# Exploring a minibinder for S23 ribosomal protein

The target is S23 ribosomal protein from Bacteroidota.

Target sequence: MSEKKFDIEDRLVEFASEIILFCKDLPTDMTGQYYGNQLLRSGGSSALNFGEAQGTNSNRDYIFKASLSLKELKESRVNLKILTKVNYGNEKRRALLLNEVEQLIKIIATIIKNKKK

Starting binder sequence: MQELKAAKRSLDEAAEELLSAFRASPPGERERREALKSGLYGVIYARREVFQAIEEREVEAWIRGEPQ

Backbone model:
């Protein structure tokens, strides 16, 4: 990690954007529509909530918005795990998203923990 | 409903183009990267709103017993 330009906000925006592209190619049956829509909501909200956290004026408000983002990431992980179990969507993209959401959860949880100090 | 699904497709295409441009943008071009990120936030927000609108109409139709 010689030059890790660490911008978690950028990673969340990319994550939410990749979810849009992943869901674009899901089967249009009832299963794909349901879990795709759930994933789009949670993935989008994870980025939007964390983006809002950057504009807060107190640690309390920051922690609240970042915690909402964390909650949405955990929901995204559940939906990605369900889609994995039923083998829905592009397998490579799904695996990349699942790996990324695991990393983002850890990072956001650490950020929240550090802000509470 | 037809117009919301058309908006969905257009937003999906915009997301693809904006994400590609964002990833191709050199990290040192801060103003360009911020503009592309702002565009991606817009698409992410709009896509979530379109999902909510479609879901609301589907629930409303289901309550009334209408086929989709």
């Amino acid at each position: 990690m010689s030059e890790k330009k660490f911008d978690i906000e950028d990673r969340l925006v990319e994550f939410a954007s990749e979810i849009i592209l992943f869901c674009k190619d899901l089967p249009t049956d009832m299963t794909g529509q349901y879990y795709g829509n759930q994933l789009l909501r949670s993935g989008g909200s994870s980025a939007l909530n964390f983006g809002e956290a950057q504009g807060t004026n107190s640690n309390r408000d920051y922690i609240f918005k970042a915690s909402l983002s964390l909650k949405e990431l955990k929901e995204s992980r559940v939906n990605l795990k369900i889609l994995t179990k039923v083998n829905y969507g592009n397998e490579k993209r799904r695996a990349l998203l699942l790996n990324e959401v695991e990393q983002l959860i850890k990072i956001i949880a650490t950020i929240i923990k550090n802000k509470k100090k | 409903m037809q117009e919301l699904k058309a908006a969905k497709r257009s937003l999906d295409e915009a997301a693809e183009e904006l994400l590609s441009a964002f990833r191709a943008s050199p990290p040192g071009e801060r103003e360009r990267r911020e503009a592309l990120k702002s565009g991606l936030y817009g698409v992410i927000y709009a896509r979530r709103e379109v999902f909510q609108a479609i879901e609301e109409r589907e629930v409303e139709a289901w309550i009334r017993g209408e086929p989709q």

Every structure here is predicted, and every binding outcome is computed from those structures rather than measured.

## 1. F22Y and I44F

Would you expect F22Y with I44F to help this binder engage the target?

Prediction: No, the pair should greatly hinder engagement, so the starting design remains the baseline. Binder F22, on helix 1, rests against target D10 and E14, while I44, on helix 2, meets target V13, A16, G44 and L48. The variant cannot be placed reliably. Crowding by the larger side chains is plausible, but either change could be responsible.

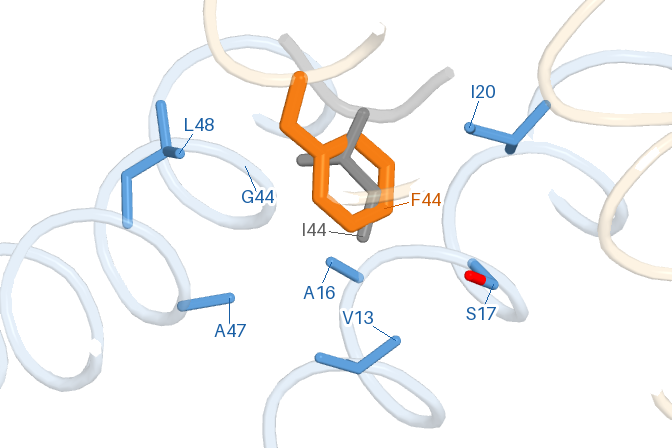
I44F near target V13, A16, G44 and L48, with the old side chain gray, the new one orange and target residues blue. In every panel, a dashed line is a polar contact in that particular model; only those that persist from model to model count as bonds in the text.

## 2. L19V and F51I

Before I order L19V with F51I, tell me: do they hurt binding?

Prediction: Yes, binding suffers badly. In the baseline, L19 on helix 1 lies against target E14, S17 and E18, and F51 on helix 2 touches target N37. No dependable binding arrangement emerges for the variant. The smaller, beta-branched replacements may lack reach, though their effects cannot be separated.

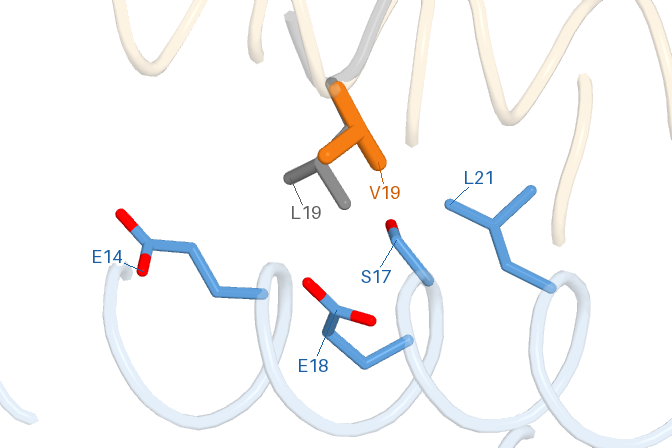
L19V overlaid on the baseline pose, beside target E14, S17, E18 and L21.

## 3. E55Y

Is the E55Y variant worse at binding than the baseline?

Prediction: No, it's better. Binder E55, on helix 2, has no consistent partner, whereas tyrosine reaches target Q33, Y34 and N37. Binder Q52 also gains a hydrogen bond to target N37. The broad ring probably helps by covering surface that glutamate leaves unused. E55Y joins the baseline.

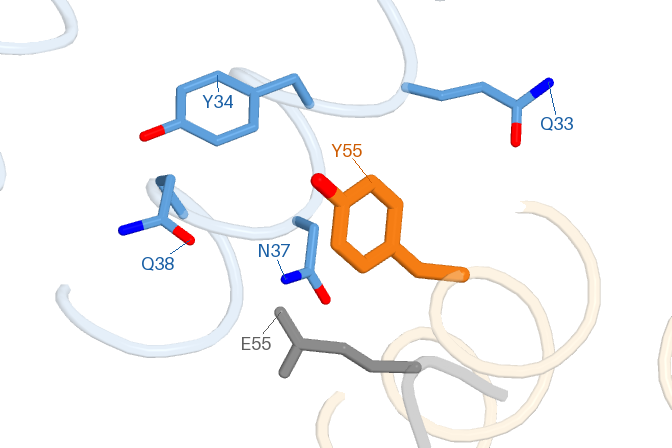
E55Y beside target Q33, Y34, N37 and Q38.

## 4. D12N

Would you expect D12N to improve engagement?

Prediction: No, it should weaken it sharply. Both side chains touch target K24 from helix 1, but binder I44 loses contact with target V13, and binder Y55 with target N37. Asparagine keeps roughly the shape of aspartate without its charge, which suggests that attraction to the lysine matters.

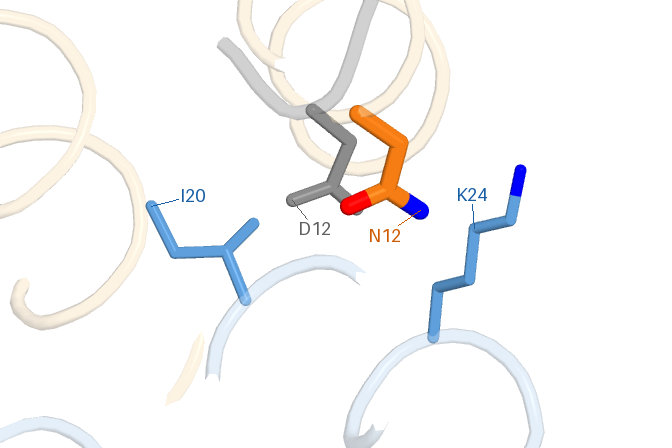
D12N beside target I20 and K24.

## 5. L19H and R48F

Before L19H and R48F go on the order sheet together, do they hurt binding?

Prediction: Yes, severely. Binder L19 normally meets target E14, S17 and E18, while R48 on helix 2 lies along target L40 and R41 and hydrogen-bonds to target S45. With rings at both positions, the binder's placement becomes uncertain. Phenylalanine cannot make that hydrogen bond, but neither change can be singled out.

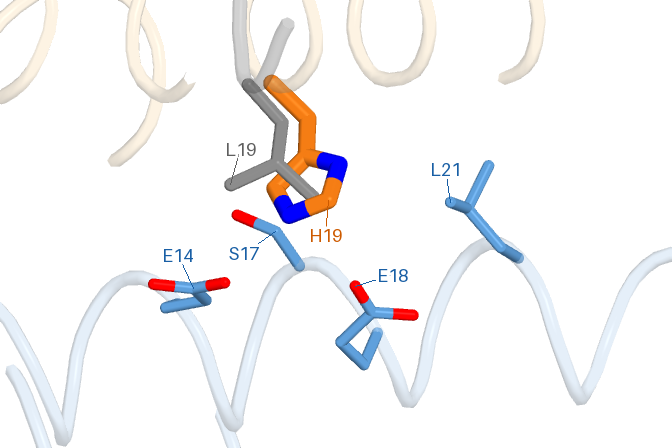
L19H beside target E14, S17, E18 and L21.

## 6. K37N

Does the K37N variant bind less well than the baseline?

Prediction: Yes, far less well. Binder K37, on helix 2, forms salt bridges with target E9 and D10 and leans on target V13. The variant finds no convincing position, probably because short, neutral asparagine can replace neither the reach nor the charge of lysine.

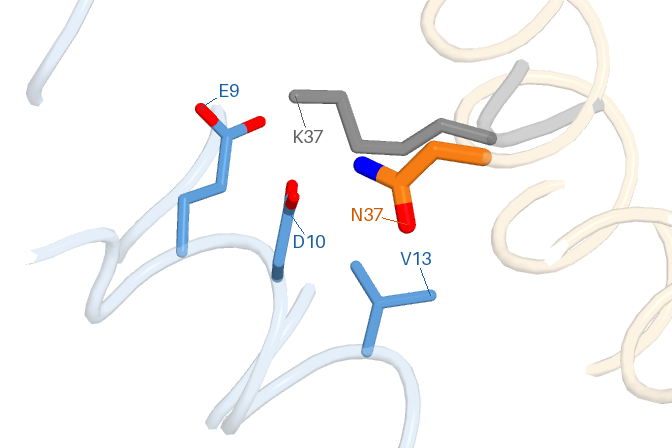
K37N overlaid on the baseline pose, near target E9, D10 and V13.

## 7. D12L

Would you expect D12L to help the binder hold the target?

Prediction: No, it should be a major setback. Leucine replaces the aspartate beside target K24, and the resulting complex is too uncertain to read contacts from. As with D12N, losing a negative charge next to lysine is a reasonable explanation.

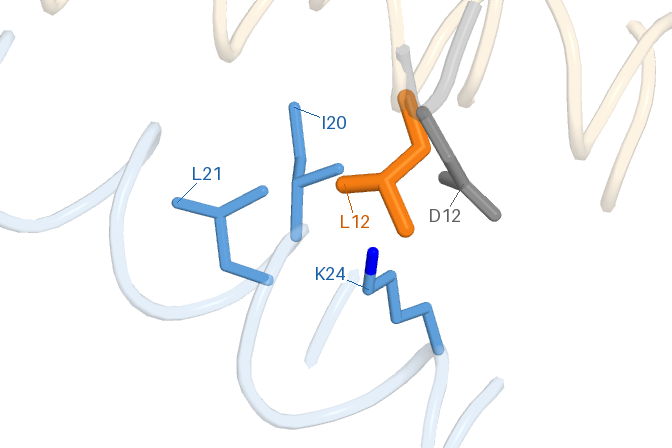
D12L overlaid on the baseline pose, near target I20, L21 and K24.

## 8. R48D

Before I order R48D, does it harm binding?

Prediction: Yes, binding suffers greatly. Aspartate still touches target R41 and hydrogen-bonds to target N37, but gives up arginine's contacts with target L40 and S45. The binder shifts, gaining some helix 1 contacts while its D12, A15 and L19 part from target K24, I20 and E14, respectively. An opposite charge near target R41 apparently cannot compensate for the lost packing.

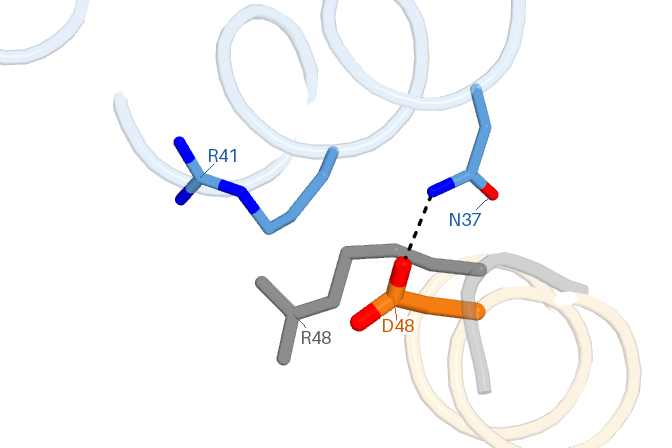
R48D near target N37 and R41, with the old binder overlaid on the new pose.

## 9. L40N

Is L40N worse for binding than the baseline?

Prediction: Yes, far worse. Binder L40, on helix 2, makes a hydrophobic contact with target V13. With asparagine, no trustworthy complex emerges. A polar amide is probably a poor partner for valine, whose side chain offers no hydrogen bonds.

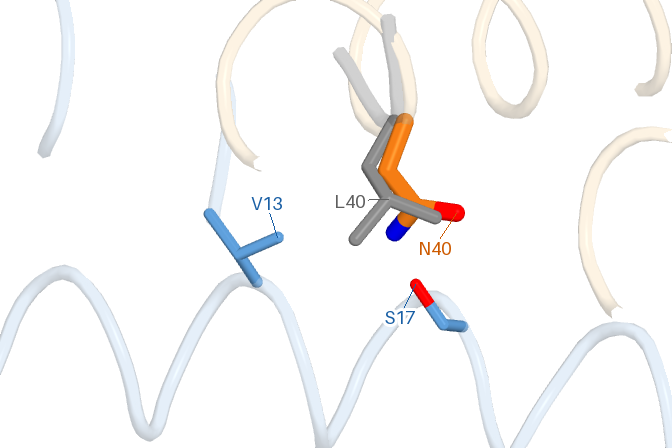
L40N overlaid on the baseline pose, near target V13 and S17.

## 10. D12I and L40V

Would you expect D12I with L40V to aid engagement?

Prediction: No, they should hinder it severely. The original residues touch target K24 and V13, respectively, while the variant has no reliable placement. Isoleucine removes a charge and valine shortens a hydrophobic side chain. The other changes at binder position 12 make D12I suspect, but the effect of L40V alone is unknown.

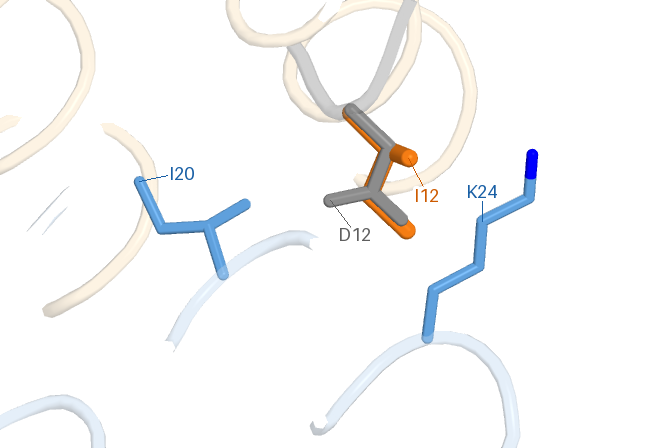
D12I beside target I20 and K24.

## 11. R47Y

Before I put R47Y on the order sheet, does it hurt binding?

Prediction: No, it actually helps. Like arginine, tyrosine reaches from helix 2 to target I20 and L40, and its ring probably suits these nonpolar residues better. Binder Y41 gains a hydrogen bond to the backbone of target A47, and binder F51 reaches target C23, although binder Y41 and I44 lose some packing. R47Y joins E55Y in the baseline.

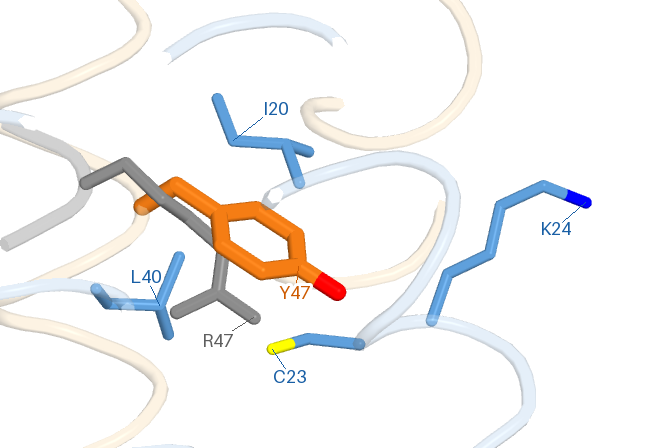
R47Y beside target I20, C23, K24 and L40.

## 12. F51L

Is the F51L variant a weaker binder than the baseline?

Prediction: Yes, much weaker. The binder's phenylalanine spans target C23, Q33, G36, N37 and L40, of which leucine retains only L40. Binder V59 also loses target M30. Hydrophobicity alone seems insufficient where a flat ring covers so much surface.

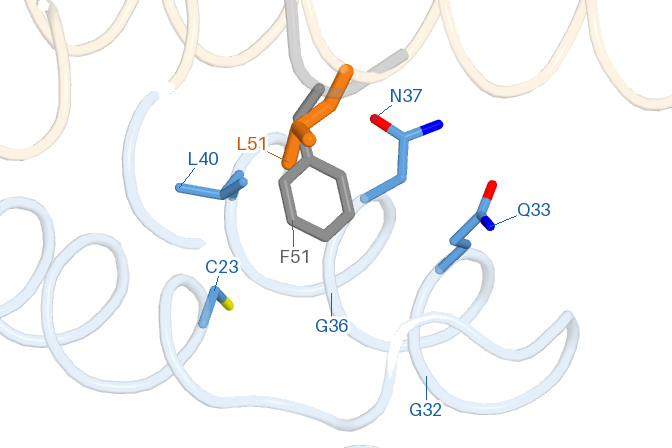
F51L among target C23, Q33, G36, N37 and L40.

## 13. L19A

Would you expect L19A to strengthen engagement?

Prediction: No, it should weaken it greatly. Alanine touches target L21 in place of E14, S17 and E18. Some contacts appear elsewhere, but binder R23 loses its salt bridge to target E14, and binder L40 and I44 lose packing. Leucine's bulk may help seat both helices.

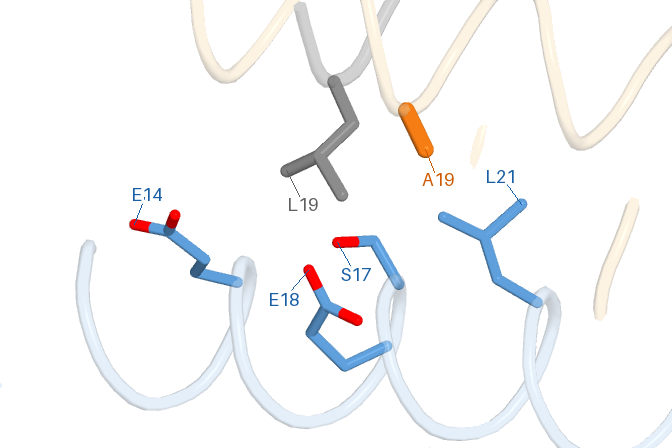
L19A beside target E14, S17, E18 and L21.

## 14. D12H and L40E

Before I order D12H with L40E, will binding suffer?

Prediction: Yes, heavily. Histidine replaces the acid beside target K24, and glutamate puts a charge where leucine meets target V13. Both are plausible mismatches, but the binder's position is unresolved and the blame cannot be divided.

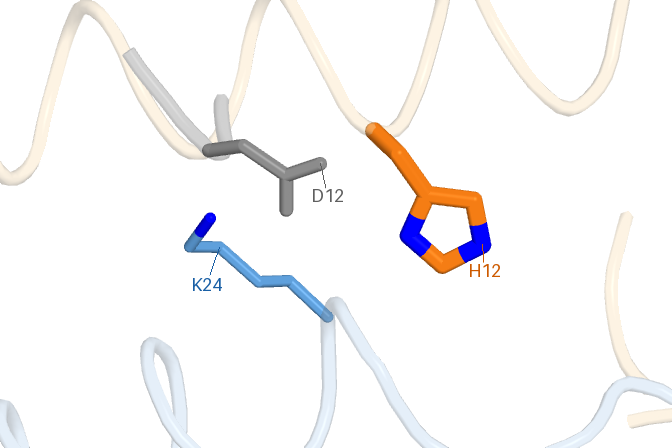
D12H overlaid on the baseline pose, beside target K24.

## 15. F22R

Is the F22R variant worse at binding than the baseline?

Prediction: Yes, worse. Arginine trades the ring's packing against target D10 and E14 for a salt bridge to D10. Meanwhile, binder R33 loses its own bridge to that aspartate, and binder F51 loses target C23. The new charge pair may merely displace an existing one.

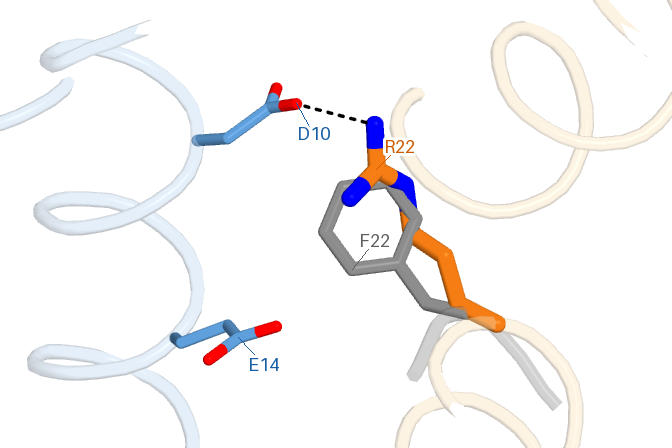
F22R beside target D10 and E14.

## 16. R48I and E58R

Would you expect R48I with E58R to help the binder engage?

Prediction: Yes, the pair should help. Isoleucine keeps the packing against target L40 and R41 while removing a positive charge beside that arginine. Farther along helix 2, binder E58 only grazes target T28 and Q33, whereas R58 settles against both and hydrogen-bonds to Q33. Either change or both could account for the gain, and both enter the baseline.

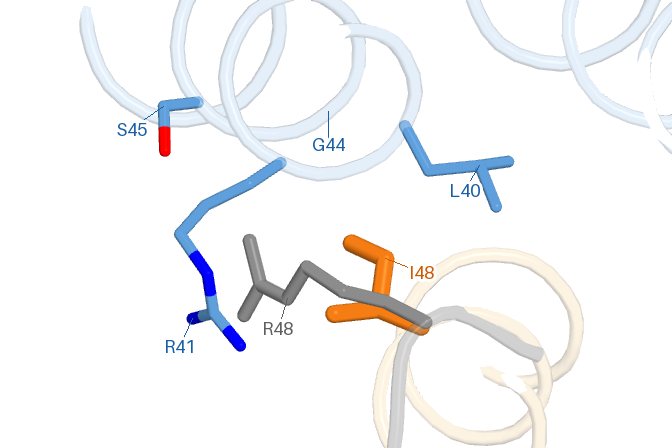
R48I beside target L40, R41, G44 and S45.

## 17. F22N

Before F22N goes on the order sheet, does it hurt binding?

Prediction: Yes, by a wide margin. Phenylalanine covers target D10 and E14, while asparagine just brushes E14. Binder L19 and R23 also lose contacts with target E14, and R23 loses packing against target E18, despite gains elsewhere. Together with F22R, this suggests that the ring supports the surrounding interface.

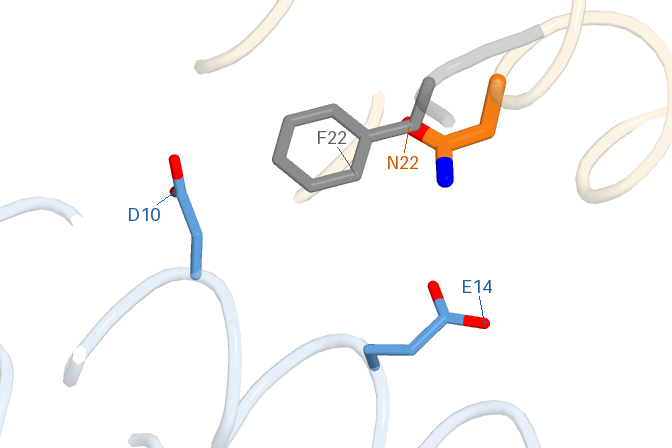
F22N beside target D10 and E14.

## What the predictions favor

Design 16 is the best overall. It carries R47Y, R48I, E55Y and E58R, has a confidently modelled interface, and is predicted to bind far better than the start.

Final binder sequence: MQELKAAKRSLDEAAEELLSAFRASPPGERERREALKSGLYGVIYAYIEVFQAIYERRVEAWIRGEPQ

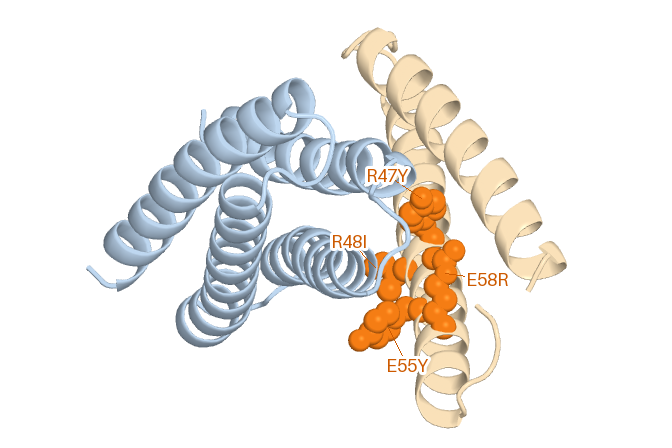
The final complex, with the target pale blue, the binder pale orange and side chains that differ from the start as orange spheres.

On binder helix 1, the predictions favor aspartate at 12 beside target K24, leucine at 19 and phenylalanine at 22. Positive side chains at binder 23, 33 and 37 complement the target's acidic D10, E14 and E18.

On helix 2, they favor nonpolar packing from binder L40 and I44 against target V13, A16 and I20, with binder Y41 adding hydrogen bonds, although positions 41 and 44 are never varied alone. Aromatic rings at binder 47, 51 and 55 cover target I20 and the stretch from Q33 to L40. Binder I48 and R58 are favored as a pair.

The changes to avoid, by these predictions, are removing the charge at binder 12 or 37, shrinking 19 or 51, swapping the ring at 22 for a polar side chain, making 40 polar, and placing aspartate at 48.